User: The target is a phosphoglycolate phosphatase from the Bacteroidota/Chlorobiota group, and the binder is an 85-residue minibinder.
Target sequence: MGLIFDLDQTIIDSSIAEPYRKVRDWPTVYSVINRFVLYPGVIDALRNFKNSGLRICIVTSSPSSYCNKVLKYWDIPSDHMVCYHDTKNKKPHPEPINRALSLLRIPAEKAISFGDCDIDIIASNNANVRSVACTWGASNITTLIKSNPTYTVKNSEELISLVQRLKFCIA
Starting binder: DEAVRQRSVQQLGEVAASGFFDDLSQFDPSMQRLYRDMREDARRQYGGSPSRADYEAYFASLPDGRLDEIDADDDFQAALRRLQQ
Everything said here about structure and binding is computed; none of it has been measured in a laboratory. The first design makes one mutation, A72→K in helix 4 of the binder. What happens?

Model: It is predicted to weaken binding greatly, so the starting sequence remains the running best. A72 packs its small side chain on the target's W26 and P63, and its backbone hydrogen-bonds to the target's Y30. With K72 the model no longer settles on a reliable placement, so there are no new contacts to read. A likely reason is size and charge: lysine is long and positive where alanine is small and neutral.

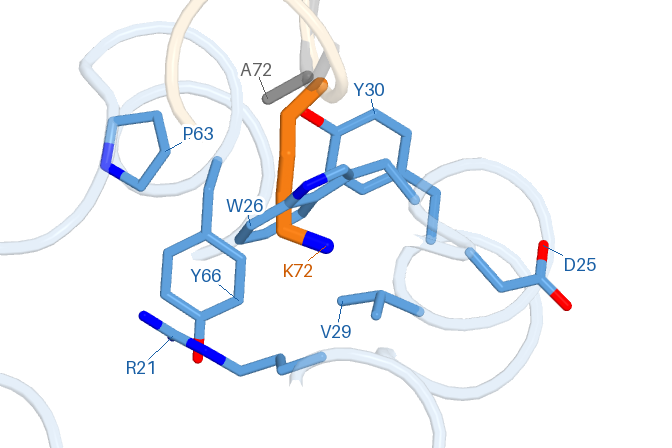
A72→K laid onto the earlier design's pose, with the old side chain gray, the new one orange and target residues including W26, Y30 and P63 blue. Here and below, any dashes link polar atoms that lie close in one sampled model; a bond that most other predictions lack is treated as absent in the text.

User: Next, from the same starting sequence, V4→I/D37→N/G65→A, in helices 1, 2 and 4. How does that design fare?

Model: Predicted affinity is far lower, and none of the three is kept. V4 packs on the target's V23 and R24, while D37 and G65 make only light contact, with H85 and Y84 respectively. The predicted complex becomes too uncertain to show what replaces those contacts. V4→I is a mild change, one nonpolar side chain for a slightly larger one, but the mutations came together and the loss can't be pinned on any of them.

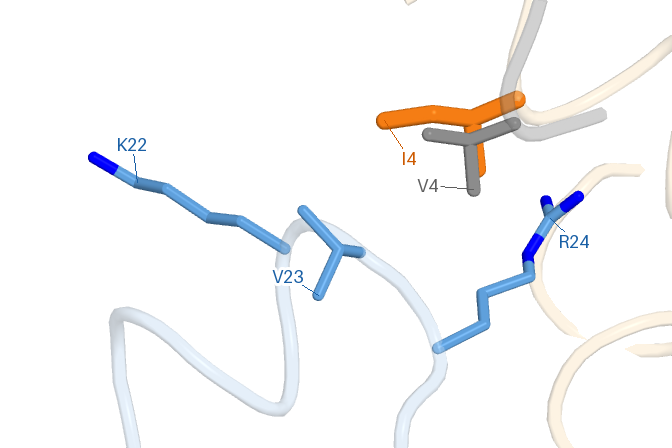
V4→I in the binder, beside the target's K22, V23 and R24.

User: What about L34→H alone, in helix 2?

Model: This one is predicted to weaken binding, though less drastically, and L34 stays. Both L34 and H34 pack on the target's H85. Elsewhere, the binder's R33 loses its salt bridge with the target's D86, while R66 gains packing on Y84 and E69 gains a hydrogen bond to S64. The gains evidently don't compensate. One plausible reason is that histidine is more polar than leucine, and so a poorer nonpolar partner for H85.

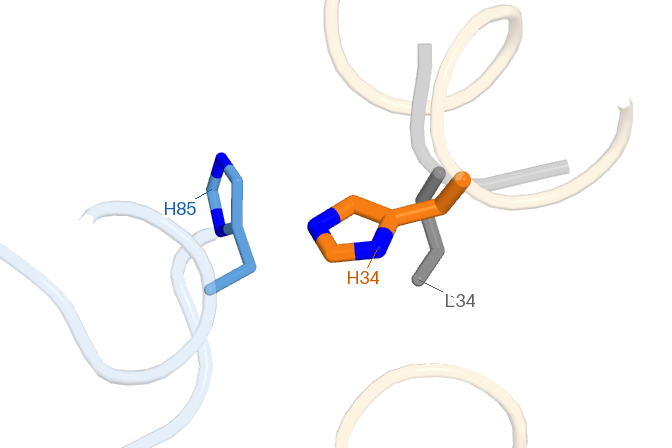
L34→H in the binder, facing the target's H85.

User: Now S8→N/L67→F/Q77→H, in helices 1, 4 and 5?

Model: Binding is predicted to be much weaker, so all three are dropped. S8 and L67 touch the target's R24 only lightly, and Q77 packs on P27. The model gives no dependable position for the new side chains. All three are bulkier than the ones they replace, which may crowd the interface, but the design can't show which matters.

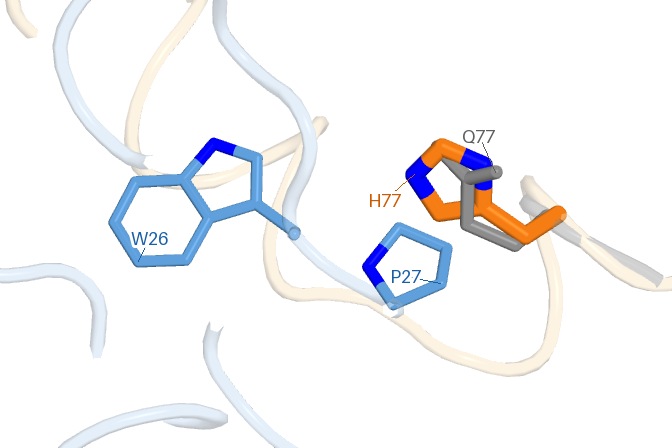
Q77→H laid onto the earlier design's pose, near the target's W26 and P27.

User: And R5→V/L34→I/A72→I, in helices 1, 2 and 4?

Model: Again the predicted loss is large, and the running best is unchanged. R5 sits near the target's R24, positive beside positive, so removing its charge might have looked helpful. L34 packs on H85, and A72 on W26 and P63. No trustworthy arrangement emerges for the variant. At position 72, isoleucine is larger than alanine, as lysine was, so a shortage of room there may contribute. The effects of R5→V and L34→I remain unseparated.

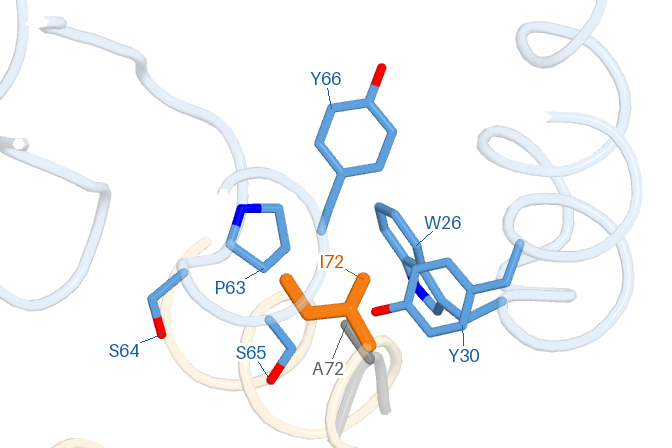
A72→I laid onto the earlier design's pose, among target residues including W26, Y30 and P63.

User: Then E69→Q by itself, in helix 4?

Model: It is predicted to weaken binding severely, so E69 stays. E69 packs on the target's P63, Y84 and H85. Q69 still packs on P63 and H85 and gains hydrogen bonds to S64, including its backbone, but loses the packing on Y84. The salt bridge between the binder's R33 and the target's D86 also disappears, as does the close approach of R5 to R24. Glutamine is nearly the same size as glutamate but uncharged, so the negative charge probably matters here. Even so, the listed contacts don't fully explain so large a drop.

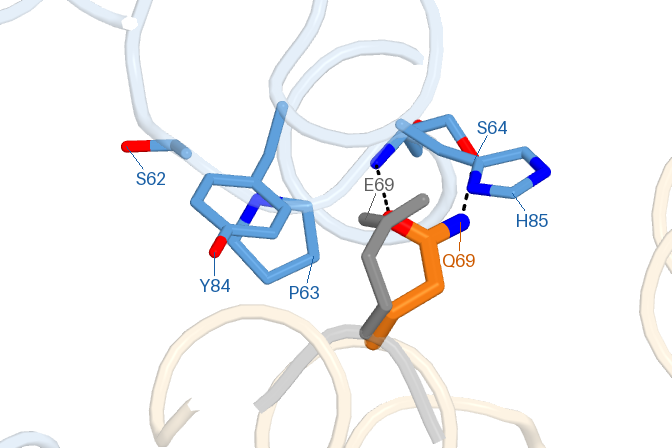
E69→Q in the binder, with the target's S62, P63, S64, Y84 and H85.

User: M31→K, in helix 2?

Model: Predicted affinity falls a long way, and M31 is retained. M31 only grazes the target's S64, and with K31 the modelled complex loses its definition. Swapping a nonpolar side chain for a charged one may be the problem, but so light a contact doesn't account for the size of the effect.

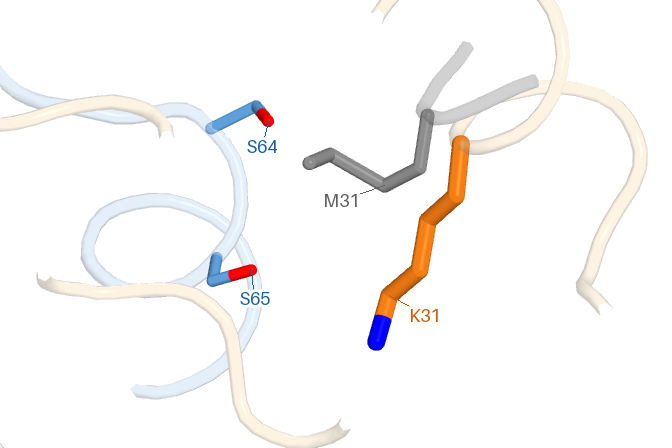
M31→K in the binder, near the target's S64 and S65.

User: Back to position 4 in helix 1, this time V4→L on its own?

Model: The design is predicted to bind less well, and V4 stays. V4 packs on both V23 and R24 of the target; L4 keeps only V23. In helix 4, the D64 backbone loses its hydrogen bond to R24, and E69 trades packing on Y84 for a hydrogen bond to S64. Leucine is just as nonpolar as valine, so its different size and shape are the likelier trouble.

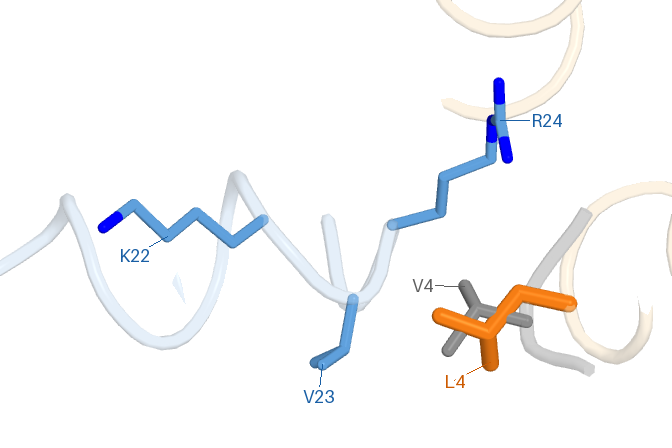
V4→L in the binder, beside the target's K22, V23 and R24.

User: The next design mutates the binder's own P63, in the loop before helix 4: P63→D. What does that do?

Model: It is predicted to strengthen binding, and D63 is carried forward in the new running best. The binder's P63 makes only slight contact with the target's Y84, whereas D63 packs on Y84 and hydrogen-bonds to it. Nearby, R66 also packs on Y84 and its side chain hydrogen-bonds to the backbone of Y84 and T87. The likely advantage is polarity: aspartate can hydrogen-bond with the tyrosine through its side chain, and proline's cannot.

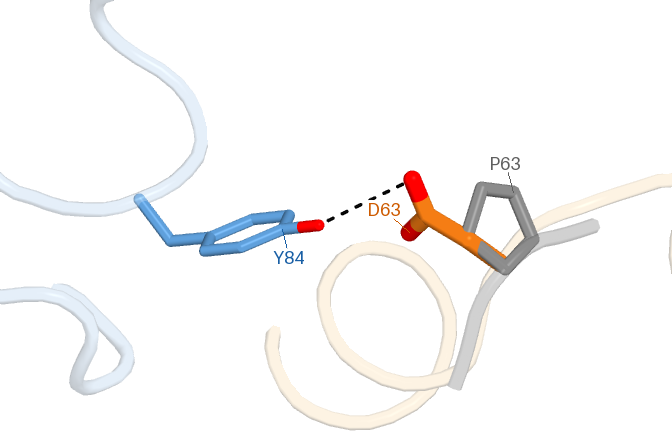
P63→D in the binder, at the target's Y84.

User: Starting from that design, D63→V/R66→T/D73→T, two in loops and R66 in helix 4?

Model: Predicted affinity is lower, so D63, R66 and D73 all remain. V63 and T66 each keep only a faint touch on the target's Y84, losing the packing and hydrogen bonds that D63 and R66 had. D73 lightly touches S65, and T73 does the same. The binder's D68 gains packing on the target's P63, but that isn't enough. Valine's nonpolar side chain can't hydrogen-bond to Y84, which fits the loss, though R66→T may contribute just as much.

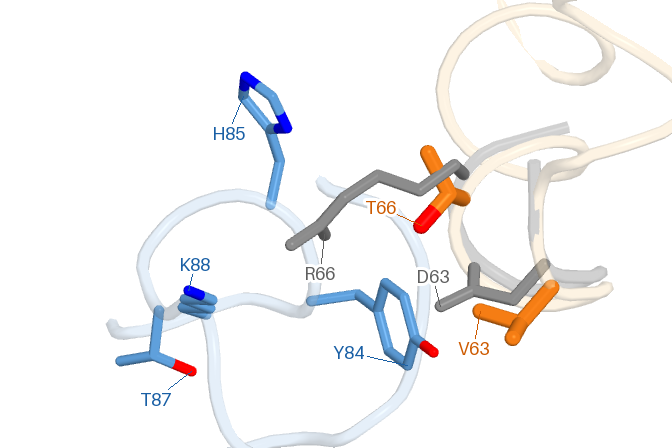
D63→V and R66→T in the binder, near the target's Y84, H85, T87 and K88.

User: M31→F/D64→V/A72→L, in helices 2, 4 and 4?

Model: This combination is predicted to weaken binding greatly, and nothing from it is kept. M31 lightly touches the target's S64 and S65, D64 lightly touches R24, and A72 packs on W26 and P63 with its backbone hydrogen-bonded to Y30. The variant's interface can't be modelled with any assurance. Leucine is another larger side chain at position 72, consistent with limited space there, but the other two mutations may share the blame.

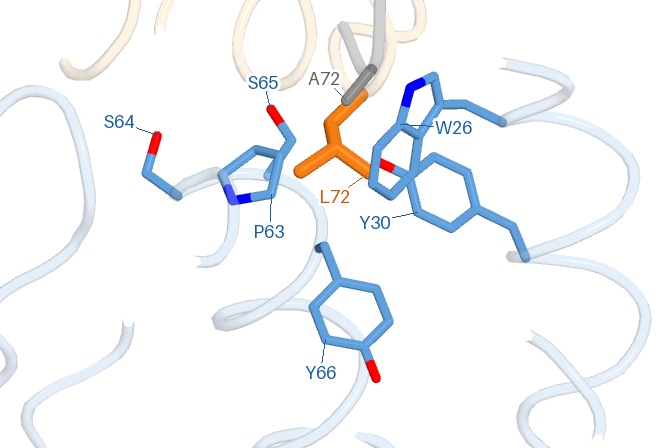
A72→L laid onto the earlier design's pose, among target residues including W26, Y30 and P63.

User: D41→E, in helix 2?

Model: Predicted affinity is essentially unchanged, so the running best keeps D41. Neither residue has a lasting contact with the target, and the mutation preserves the negative charge, so a neutral result makes sense. R66 does lose its hydrogen bonds to the backbone of Y84 and T87, which suggests that those bonds add little to the prediction.

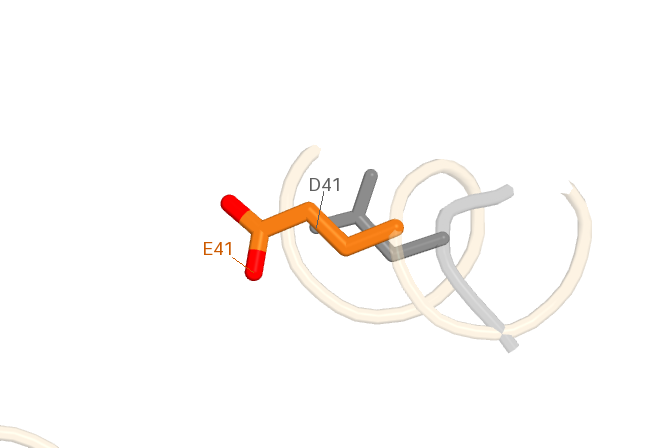
D41→E in the binder, with no target residue close enough to be drawn.

User: D64→E/E69→M/D74→P, the first two in helix 4 and the last in helix 5?

Model: A large loss of binding is predicted, and all three original residues stay. E64 actually improves on D64's light touch, forming a salt bridge and a backbone hydrogen bond with the target's R24, and D71 adds packing there. M69 packs on P63, Y84 and H85 but loses E69's hydrogen bonds to S64 and H85. P74 gives up D74's salt bridge with K69, and R66 loses its contacts with Y84 and T87. Losing the acidic side chains at 69 and 74 is a reasonable suspect, though their shares can't be separated.

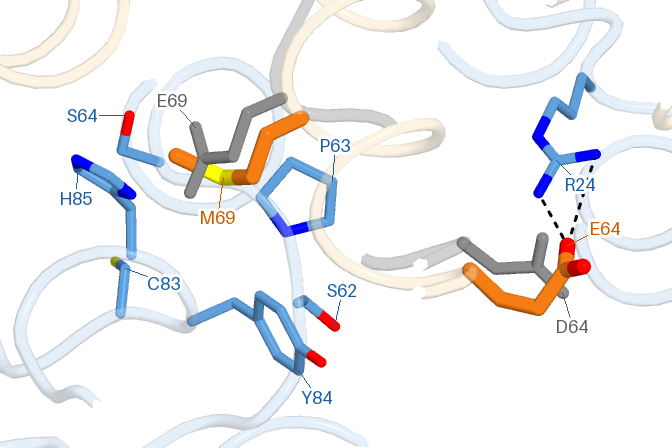
D64→E and E69→M in the binder, with target residues including R24, P63, S64, Y84 and H85.

User: V4→S/D68→P/D71→A, in helices 1, 4 and 4?

Model: Binding is predicted to be far weaker, and the running best stands. V4 packs on V23 and R24, D68 forms a salt bridge with R24 and packs on W26, and D71 forms another salt bridge with R24. The model can't place the altered interface convincingly. Proline and alanine have no charge to offer the target's arginine, which probably hurts, but V4→S arrived with them.

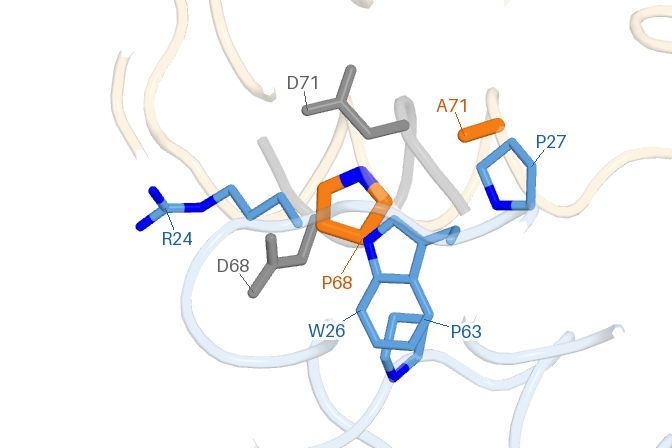
D68→P and D71→A in the binder, around the target's R24, W26, P27 and P63.

User: L34→Y/E69→D/Q77→Y, in helices 2, 4 and 5?

Model: Predicted affinity drops sharply, so these are set aside. In the running best, L34 only brushes H85, E69 packs on P63 and H85 and hydrogen-bonds to S64 and H85, and Q77 packs on P27. None of the replacements gets a well-defined position. Aspartate keeps the charge of E69 but is shorter, so it may not reach the same partners; the two tyrosines are just as open to suspicion.

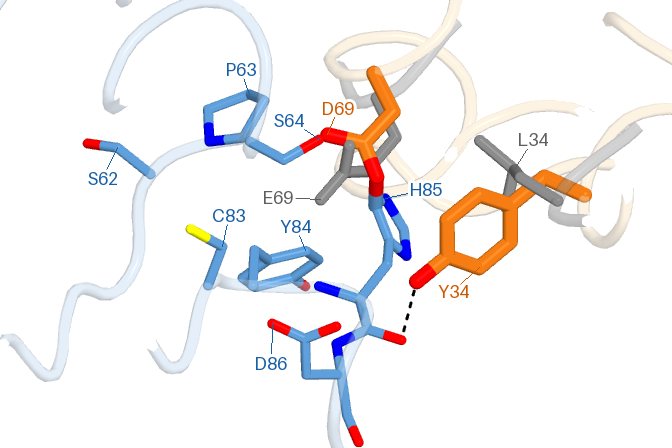
L34→Y and E69→D in the binder, with target residues including P63, S64, Y84, H85 and D86.

User: V4→I/D41→E/D71→E, in helices 1, 2 and 4?

Model: This design is predicted to strengthen binding, and all three mutations enter the new running best. I4 packs on V23 and R24 just as V4 did, E71 keeps D71's salt bridge with R24, and E41 still has no stable contact with the target. R66 loses its hydrogen bonds to the backbone of Y84 and T87. Since D41→E was neutral alone, the gain more likely comes from V4→I, D71→E or both. The contacts don't show why, but each mutation preserves the chemical character of its position.

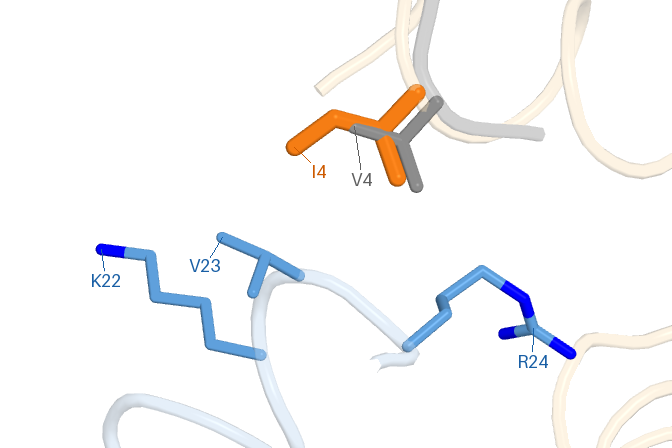
V4→I in the binder, beside the target's K22, V23 and R24.

User: On that new background, L67→Y/D68→V/E69→F, all in helix 4?

Model: It is predicted to weaken binding greatly, and all three are rejected. L67 packs on R24. D68 has a salt bridge with R24 and packs on W26 and P63. E69 packs on P63, Y84 and H85 and hydrogen-bonds to S64 and to the backbone of S64, Y84 and H85. No firm picture of the new contacts emerges. Valine and phenylalanine can't supply the lost negative charges, a probable cause, although L67→Y can't be excluded.

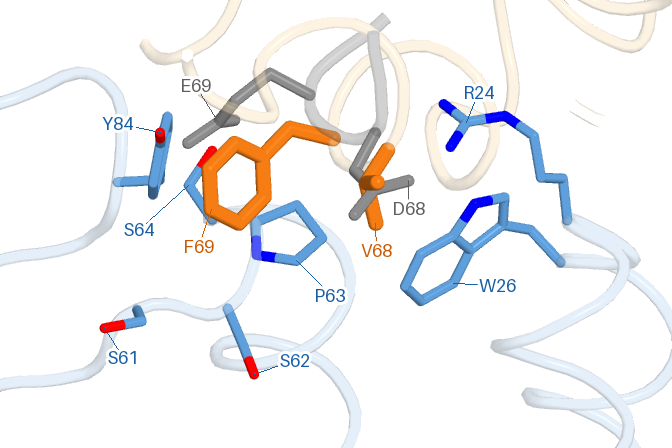
D68→V and E69→F laid onto the earlier design's pose, with target residues including R24, W26, P63, S64 and Y84.

User: And R66→M alone, in helix 4?

Model: Predicted affinity is higher, so M66 joins the running best. R66 packs on the target's Y84; M66 packs on both Y84 and H85. Methionine's nonpolar side chain probably suits these two rings better than a charged one does.

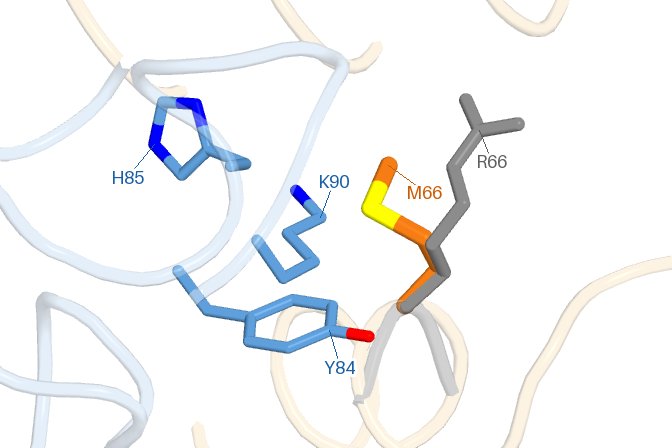
R66→M in the binder, at the target's Y84, H85 and K90.

User: Which sequence is best overall, and how does it compare with the start?

Model: It is this last design, which carries V4→I, D41→E, P63→D, R66→M and D71→E. It is predicted to bind far more strongly than the starting sequence, with a confidently modelled interface.
Final binder: DEAIRQRSVQQLGEVAASGFFDDLSQFDPSMQRLYRDMREEARRQYGGSPSRADYEAYFASLDDGMLDEIEADDDFQAALRRLQQ

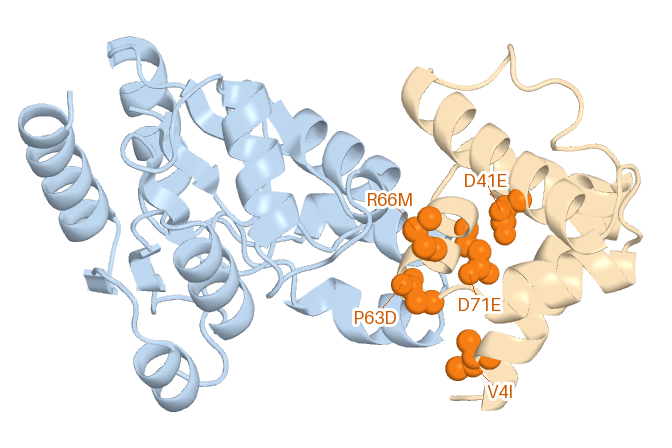
The whole final complex, with the target pale blue, the binder pale orange and the side chains that differ from the start shown as orange spheres.

User: So what does this target want from a binder?

Model: The predictions favor a helix 4 that places negative charge against the target's R24. D68 and E71 both form salt bridges there, and the designs that removed charge at these positions lost, though always alongside other mutations. In helix 5, D74 pairs with K69 in the same way.

Position 69 favors glutamate, which packs on P63, Y84 and H85 and hydrogen-bonds around S64. Glutamine alone was much worse; aspartate, methionine and phenylalanine appeared only in losing combinations. Position 72 favors a small alanine against W26 and P63: lysine failed alone, and isoleucine and leucine failed in company.

Around Y84, an aspartate at 63 that can hydrogen-bond is favored over proline, and a nonpolar methionine at 66 over arginine. In helix 1, position 4 wants a compact, branched nonpolar side chain against V23 and R24. Valine and isoleucine both serve, leucine is worse, and serine was tested only in a losing group. In helix 2, leucine at 34 is preferred to histidine beside H85, and lysine at 31 is best avoided. Q77 packs on P27, and its replacements, histidine and tyrosine, lost only as parts of groups, so that preference is tentative. Position 41, away from the target, accepts either acid.